The nanobody covers a mostly helical, alanine-rich patch on arsenate reductase from Pseudomonadota. Such small side chains leave a shallow, largely nonpolar surface, accompanied here by a few acidic residues and a loop with accessible backbone. All structures and binding changes described here are computed predictions, not laboratory observations.

Target sequence: MSVVLYHNPKCSTSRNALALLREQGVEPTVVEYLKTGWDRETLERLASRTGLGLSGLLRKKEADAKALLDAGADDEAILAAAIAQPILIERPIVETDKGAVIGRPVERVLEVL

Starting nanobody: QLQLVESGGGLVQAGGSLRLSCTASGSVYDMGWFRQGPGKEREFVAYIFLRTGSTYYADSVKGRFTISRDNAKNTLYLQMNSLKSEDTAVYYCAAIVLDPRARIVWGKGTRVTVSS

In silico complex, binder last:
Amino acid sequence: MSVVLYHNPKCSTSRNALALLREQGVEPTVVEYLKTGWDRETLERLASRTGLGLSGLLRKKEADAKALLDAGADDEAILAAAIAQPILIERPIVETDKGAVIGRPVERVLEVL
Amino acid sequence: QLQLVESGGGLVQAGGSLRLSCTASGSVYDMGWFRQGPGKEREFVAYIFLRTGSTYYADSVKGRFTISRDNAKNTLYLQMNSLKSEDTAVYYCAAIVLDPRARIVWGKGTRVTVSS
């Protein structure tokens, strides 16, 4: 099973997601998205596979992400902003052959294993 | 309807400099620069989040390009130094506007050609 974790090592929920995957015997491919950045294809895929849409991927705790949500930003505006500032996307995200999920609460990562 | 007017493109020798300008006709939420080189997809160059003042750059331009804004003139700038042939592209100004919801608006682009 191919498992990808979109990870921020400074985030406790993201670290807990990694630990939970390992407890299940899974060693994910870890993507530190703050270092690699996002591309359009990946964000569109995650928006679809989570069922949340691009707006549902935004991290509300980030002032710029909350501003986009409050203003009802369209997909192209969200893409441009998130590519420019990767932290705007919520973490952790786990993607597998079964789908993708935001691990909040962290136990949700089990839904796609 | 918001309009974005770019200027400052042209032909320049490698190692040279250009400054691009983009004037918005109305209120904008955020602004940025993207570019499209020959045979390539449009790619991110630089962005400024106007509410926070935070600036971001593609790795390929860090240390050479500087994005800035003159709020009084509603104008975005891109100072491009140490230009390389790889920087040859059409440069597009982009802005996020509220009308009635936040959406992106693109300028028509300004061509930059870097000769060796």
């Amino acid at each position: 099973m191919s498992v990808v974790l979109y990870h921020n090592p400074k985030c406790s929920t993201s670290r807990n997601a990694l630990a939970l995957l390992r407890e299940q015997g899974v060693e994910p491919t870890v993507v530190e998205y703050l270092k690699t950045g996002w591309d359009r294809e990946t964000l569109e895929r995650l928006a679809s596979r989570t069922g949340l849409g691009l707006s549902g991927l935004l991290r509300k705790k980030e002032a710029d992400a909350k501003a986009l949500l409050d203003a009802g930003a369209d997909d192209e505006a969200i893409l441009a902003a998130a590519i420019a500032q990767p932290i705007l996307i919520e973490r952790p995200i786990v993607e597998t052959d079964k789908g993708a999920v935001i691990g909040r609460p962290v136990e949700r990562v089990l839904e796609v294993l | 309807q918001l309009q974005l007017v770019e200027s400052g493109g042209g032909l320049v020798q490698a190692g040279g400099s250009l400054r691009l300008s983009c004037t918005a006709s109305g209120s904008v939420y955020d602004m940025g620069w993207f570019r499209q080189g020959p045979g390539k997809e449009r790619e991110f160059v630089a962005y400024i989040f106007l509410r926070t003042g935070s600036t971001y750059y593609a790795d390929s331009v860090k240390g050479r390009f500087t994005i800035s804004r003159d709020n009084a003139k509603n104008t975005l700038y891109l100072q491009m130094n140490s230009l390389k042939s790889e920087d040859t592209a059409v440069y597009y100004c982009a802005a996020i506007v509220l009308d009635p919801r936040a959406r992106i608006v693109w300028g028509k682009g300004t061509r930059v050609t870097v000769s060796s």

Each design adds substitutions to the best design so far. Target residues are identified as such, and all others belong to the binder.

R51 only grazes target A67. Would R51H help or hurt the predicted interaction? Neither, really, so R51 stays. The histidine brushes target D64 instead, and both side chains seem too peripheral to matter much.

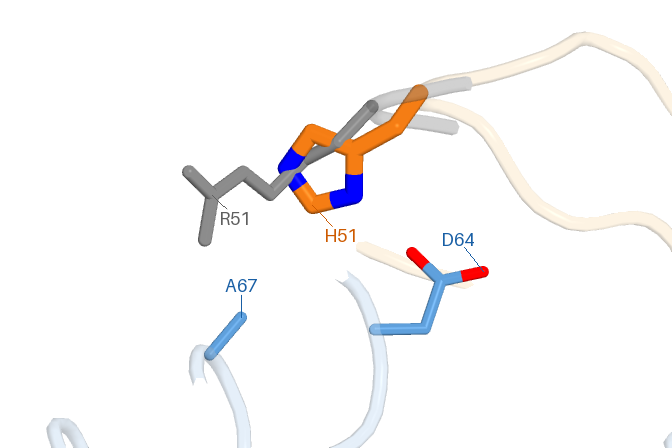
R51H beside target D64 and A67, with the old side chain in gray, the new one in orange and target residues in blue. Throughout, dashed lines are the polar contacts of just the one model drawn; the text follows the consensus of the predictions, so the two can differ.

F49 rests against target D64, A81, Q85 and L88. A102 touches target A71 and A73 and forms backbone-to-backbone hydrogen bonds with target A71 and D74. Does predicted binding survive F49N/A102R intact? No, it weakens, and the pair is dropped. The variant has no reliable bound position. Lost aromatic surface or crowding by arginine could each be responsible.

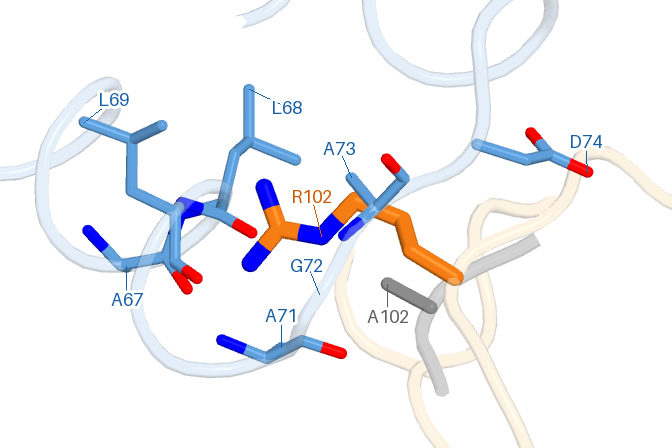
A102R overlaid on the earlier design's pose, near target A71, G72, A73 and D74.

I104 lies against target E76. Is I104L enhancing, neutral or detrimental for modelled affinity? Enhancing, and this becomes the best design so far. Leucine keeps that contact and also reaches target A80, probably because branching farther from the backbone suits the distance to the helix.

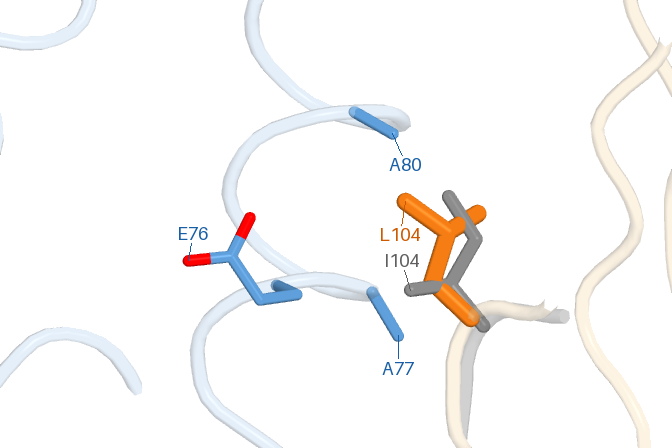
I104L with target E76, A77 and A80.

M31 makes no consistent contact with the target. Judge the M31E variant: does predicted binding drop? No, it holds steady, and M31 is retained. Glutamate also stays out of the interface, which may be why its charge is tolerated.

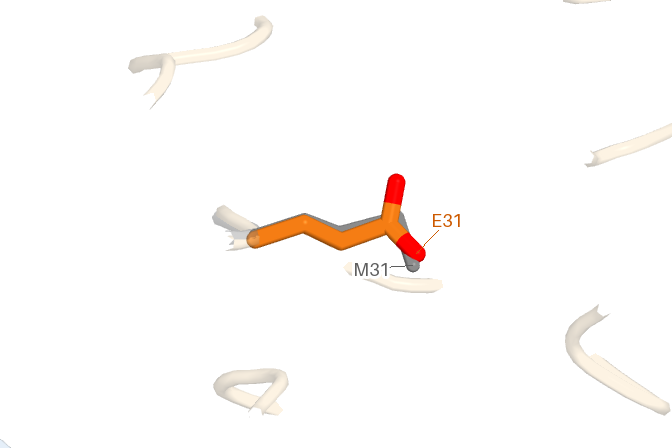
M31E, with no target residue near enough to show.

Y56 lies over target A84 and Q85, hydrogen bonding to the latter. Would Y56R help or hurt the modelled interaction? Hurt, badly, so Y56 stays. No dependable binding arrangement emerges. Arginine can donate hydrogen bonds, but its flexible, charged chain probably cannot replace the packing of a flat ring.

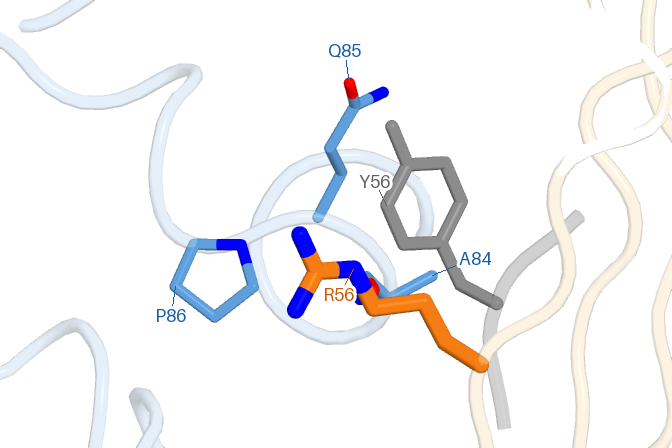
Y56R with target A84, Q85 and P86.

I96 sits against target A77. Does predicted binding survive I96V intact? Yes, and it improves greatly, so V96 is carried forward. Valine touches the same alanine, and the contacts alone do not explain the gain. One carbon fewer may let the surfaces settle together more comfortably.

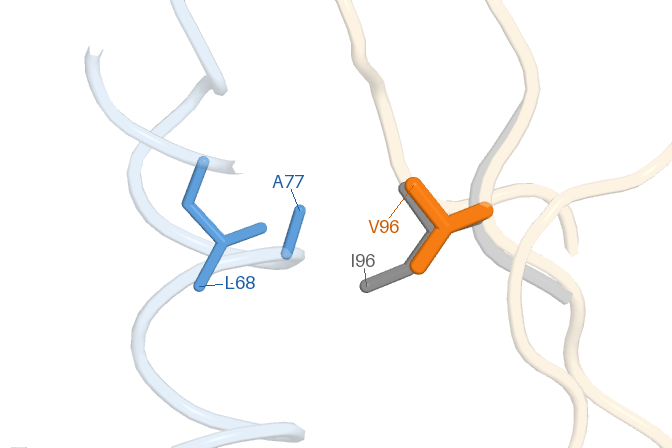
I96V with target L68 and A77.

Y47 covers target A81 and A84. How should the effect of Y47R on computed affinity be classed? As strongly detrimental, and Y47 is kept. The binder can no longer be placed with confidence, plausibly because alanine methyl groups offer nothing to compensate for burying a charge.

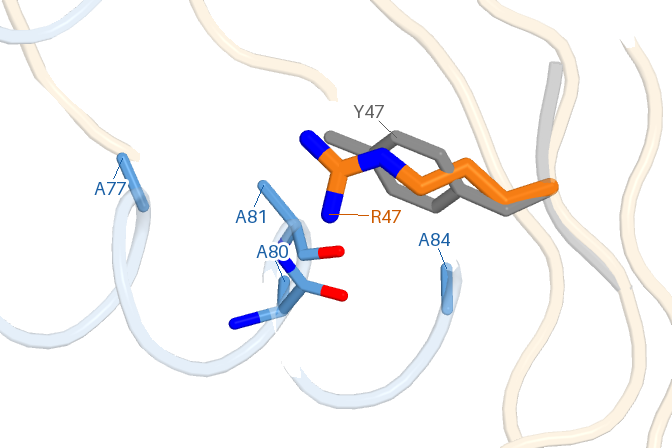
Y47R overlaid on the earlier design's pose, with target A77, A80, A81 and A84.

R103 leans on target D74. Judge R103S: does expected binding drop? Yes, it drops, so arginine remains. Serine only skims target D74 and A77, although Y29 gains contact with target A67. Losing a long, positive side chain beside the aspartate may outweigh that gain.

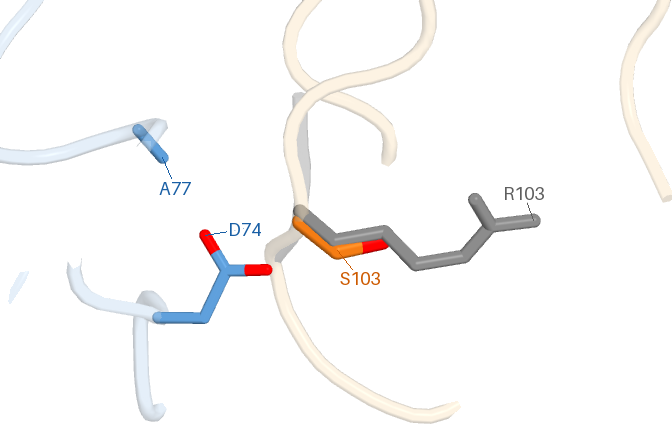
R103S with target D74 and A77.

D99 has no persistent partner on the target. Would D99G help or hurt the predicted interaction? Hurt, and the substitution is set aside. Glycine has no partner either, so any explanation is indirect, perhaps a change in the binder loop's shape or mobility.

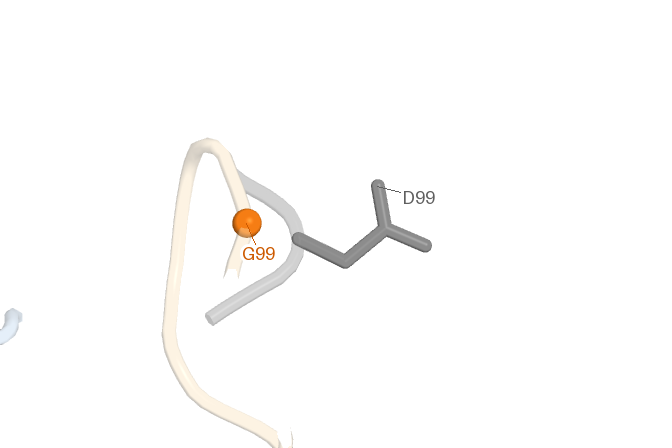
D99G, with no target residue in range.

In the best design so far, neither Y29 nor P100 touches the target consistently. Does modelled binding survive Y29L/P100R intact? Yes, and it improves, so both are adopted. L29 lightly touches target A67, L68 and A71, while R100 makes no lasting contact. Target D74 gains a backbone hydrogen bond from L104 and loses its packing with R103. This suggests a shift in the binder loop, but neither substitution can be credited alone.

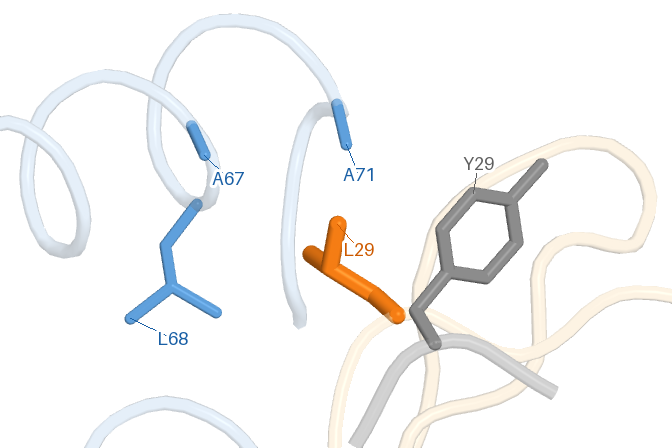
Y29L with target A67, L68 and A71.

Y47 now spans target A80, A81 and A84. Is Y47G enhancing, neutral or detrimental for predicted affinity? Severely detrimental, and tyrosine stays. No convincing bound arrangement remains. Since both glycine and arginine fare poorly here, the ring's coverage of the alanines probably matters in itself.

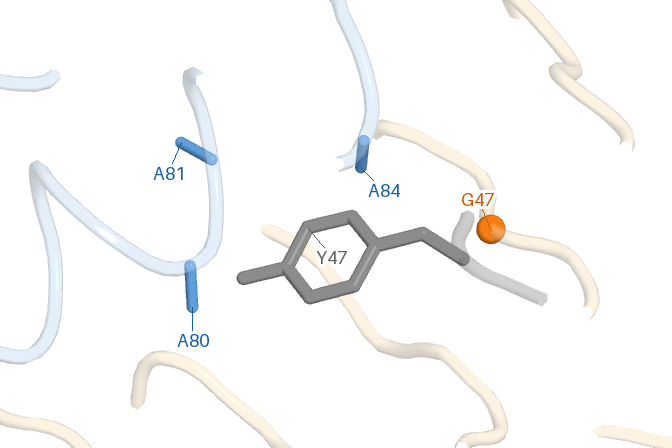
Y47G with target A80, A81 and A84.

F49 still meets target D64, A81, Q85 and L88. Judge F49Y: does computed binding drop? Yes, sharply, so F49 is retained. Tyrosine preserves these contacts and adds a hydrogen bond to the backbone of target A81, leaving the loss unexplained by contacts. Fitting the hydroxyl in and stripping away its water may cost more than the bond returns.

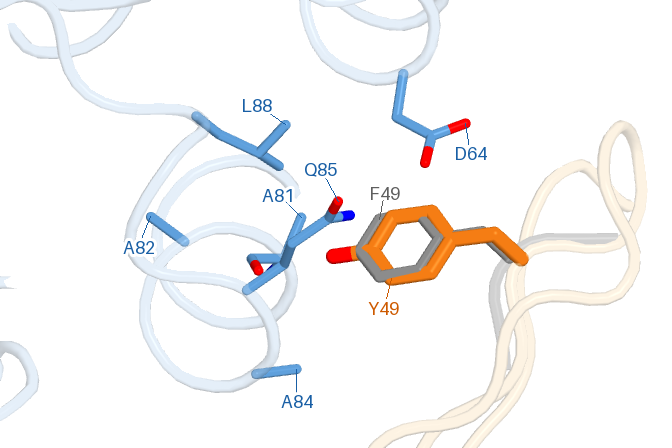
F49Y with target D64, A81, Q85 and L88.

F49Q/S54I replaces the same phenylalanine along with a serine that has no regular target contact. Would it help or hurt the predicted interaction? Hurt, by a wide margin, and neither is kept. The binder's placement becomes uncertain. The effects cannot be separated, but every design with a more polar residue at position 49 has lost ground, suggesting a preference for a nonpolar ring.

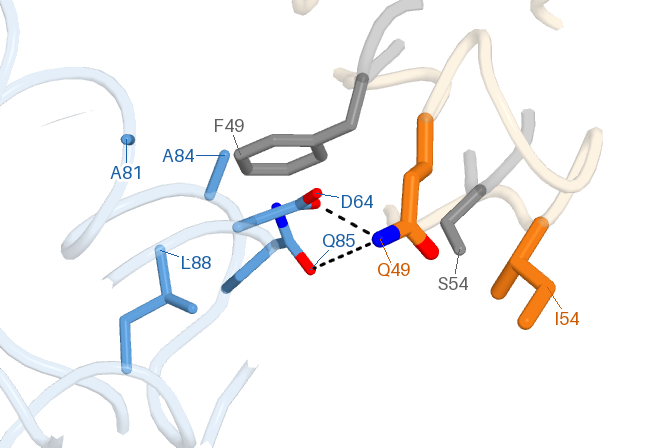
F49Q/S54I with target D64, A81, A84, Q85 and L88.

V96 nestles against target A77. Does expected binding survive V96W intact? No, it weakens drastically, and valine stays. There is no trustworthy bound pose. Together with valine's advantage over isoleucine, this points to a space too tight for tryptophan.

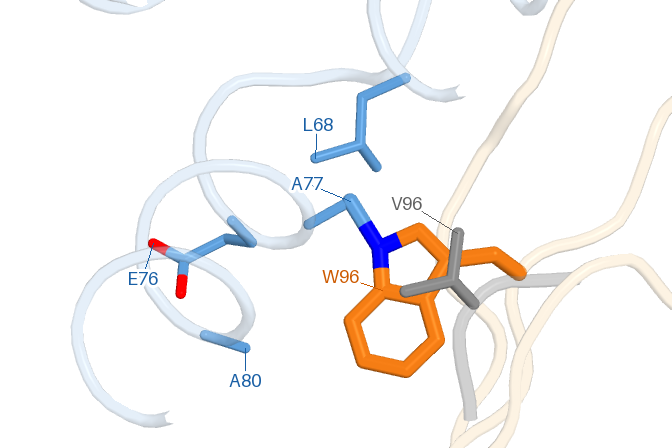
V96W with target L68, E76, A77 and A80.

D30 grazes target L68 and A81, while L104 contacts target E76, A77 and A80 and makes a backbone hydrogen bond to target D74. How does D30N/L104V rate for modelled affinity? Strongly detrimental, so the pair is discarded. N30 keeps the same light contacts, but V104 touches only target E76. Its hydrogen bond is gone, as is the one from R101 to the backbone of target G72. Valine's shorter reach is a plausible cause, though removing the charge of D30 may contribute.

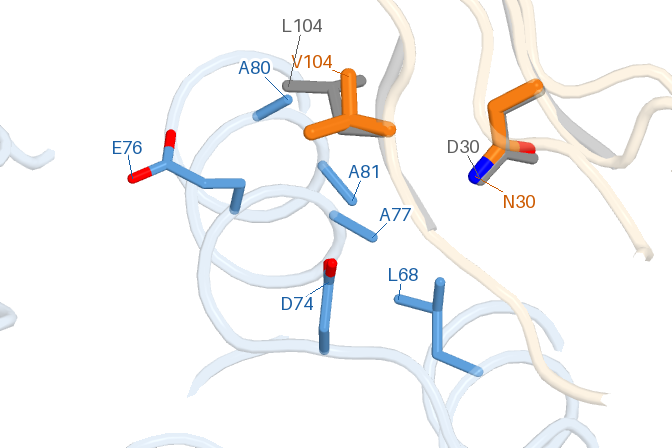
D30N/L104V with target L68, D74, E76, A77, A80 and A81.

D99 still lacks a stable target contact, but the binder now carries Y29L/P100R. Judge D99G in this setting: does predicted binding drop? No, it climbs, giving a new best design so far. G99 gains no contact to explain this. The reversal shows that context matters: glycine may suit the loop better once the neighboring proline is replaced.

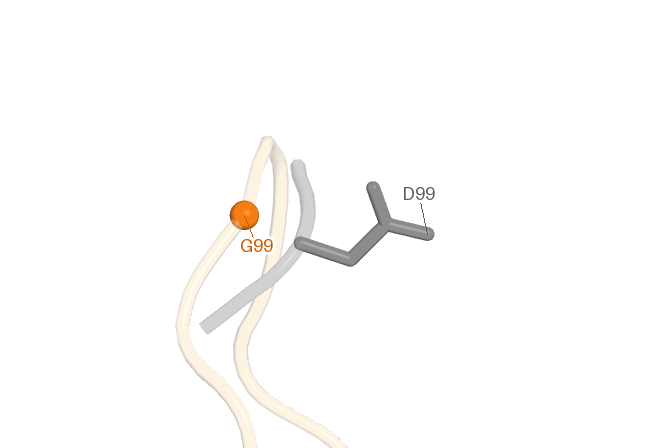
D99G, with no target residue close enough to draw.

R103 now only brushes target D74 and A77. Would R103K help or hurt the computed interaction? Neither, really, and R103 stays. Lysine settles against target D74, while F49 loses a contact with target A84. Unlike serine, lysine preserves positive charge and much of the length, which may be enough.

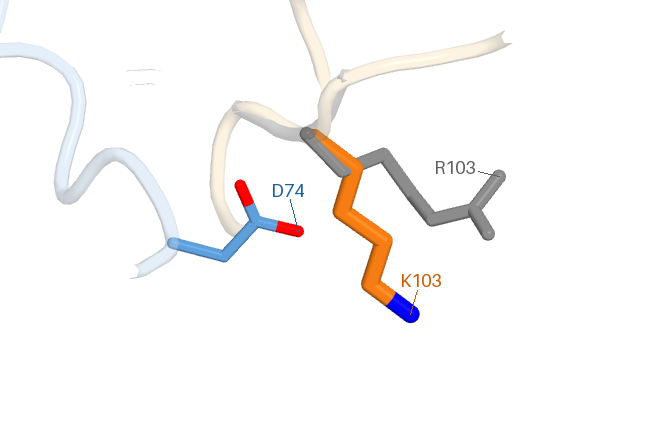
R103K with target D74.

L29 now rests on target A67 and L68. A102 still touches target A71 and A73, with backbone hydrogen bonds to target A71 and D74. Does predicted binding survive L29F/A102I intact? No, it weakens greatly, and both are rejected. No reliable complex emerges. Either larger side chain could crowd the target, and isoleucine might disturb the close backbone pairing.

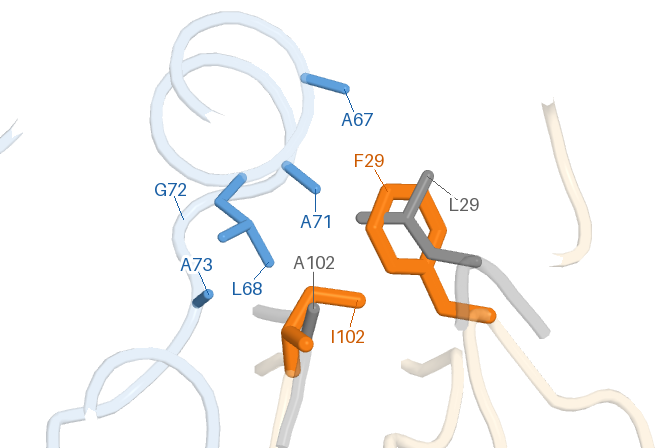
L29F/A102I with target A67, L68, A71, G72 and A73.

The best design overall carries Y29L/I96V/D99G/P100R/I104L. Its interface is modelled with confidence, and it is predicted to bind far better than the starting nanobody.

Final sequence: QLQLVESGGGLVQAGGSLRLSCTASGSVLDMGWFRQGPGKEREFVAYIFLRTGSTYYADSVKGRFTISRDNAKNTLYLQMNSLKSEDTAVYYCAAVVLGRRARLVWGKGTRVTVSS

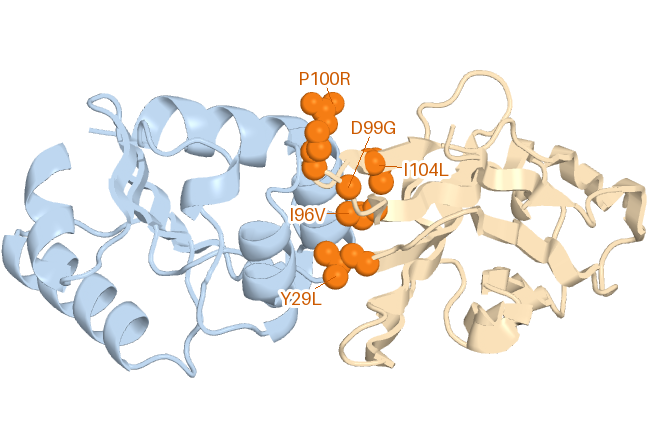
The final complex, with the target in pale blue, the binder in pale orange and the substituted side chains as orange spheres.

The predictions favor aromatic cover for this target's alanine-rich surface: Y47 over target A80, A81 and A84, F49 reaching target A81 and L88, and Y56 hydrogen bonding to target Q85. F34 and F44 add packing and T52 hydrogen bonds to target D64, though these positions are untested. Aliphatic side chains do best when closely sized, with compact valine at position 96 against target A77 and leucine at 104 extending to target A80.

Along the target stretch from A71 to D74, the favored design keeps hydrogen bonds from R101, A102 and L104, with a long, positive side chain at position 103. L29 and R100 are favored as a pair, and G99 only once they are present. The predictions argue against removing the rings at 47 or 56, adding polarity at 49 or adding bulk at 96. Paired substitutions also suggest, less directly, keeping position 102 small and not shortening 104.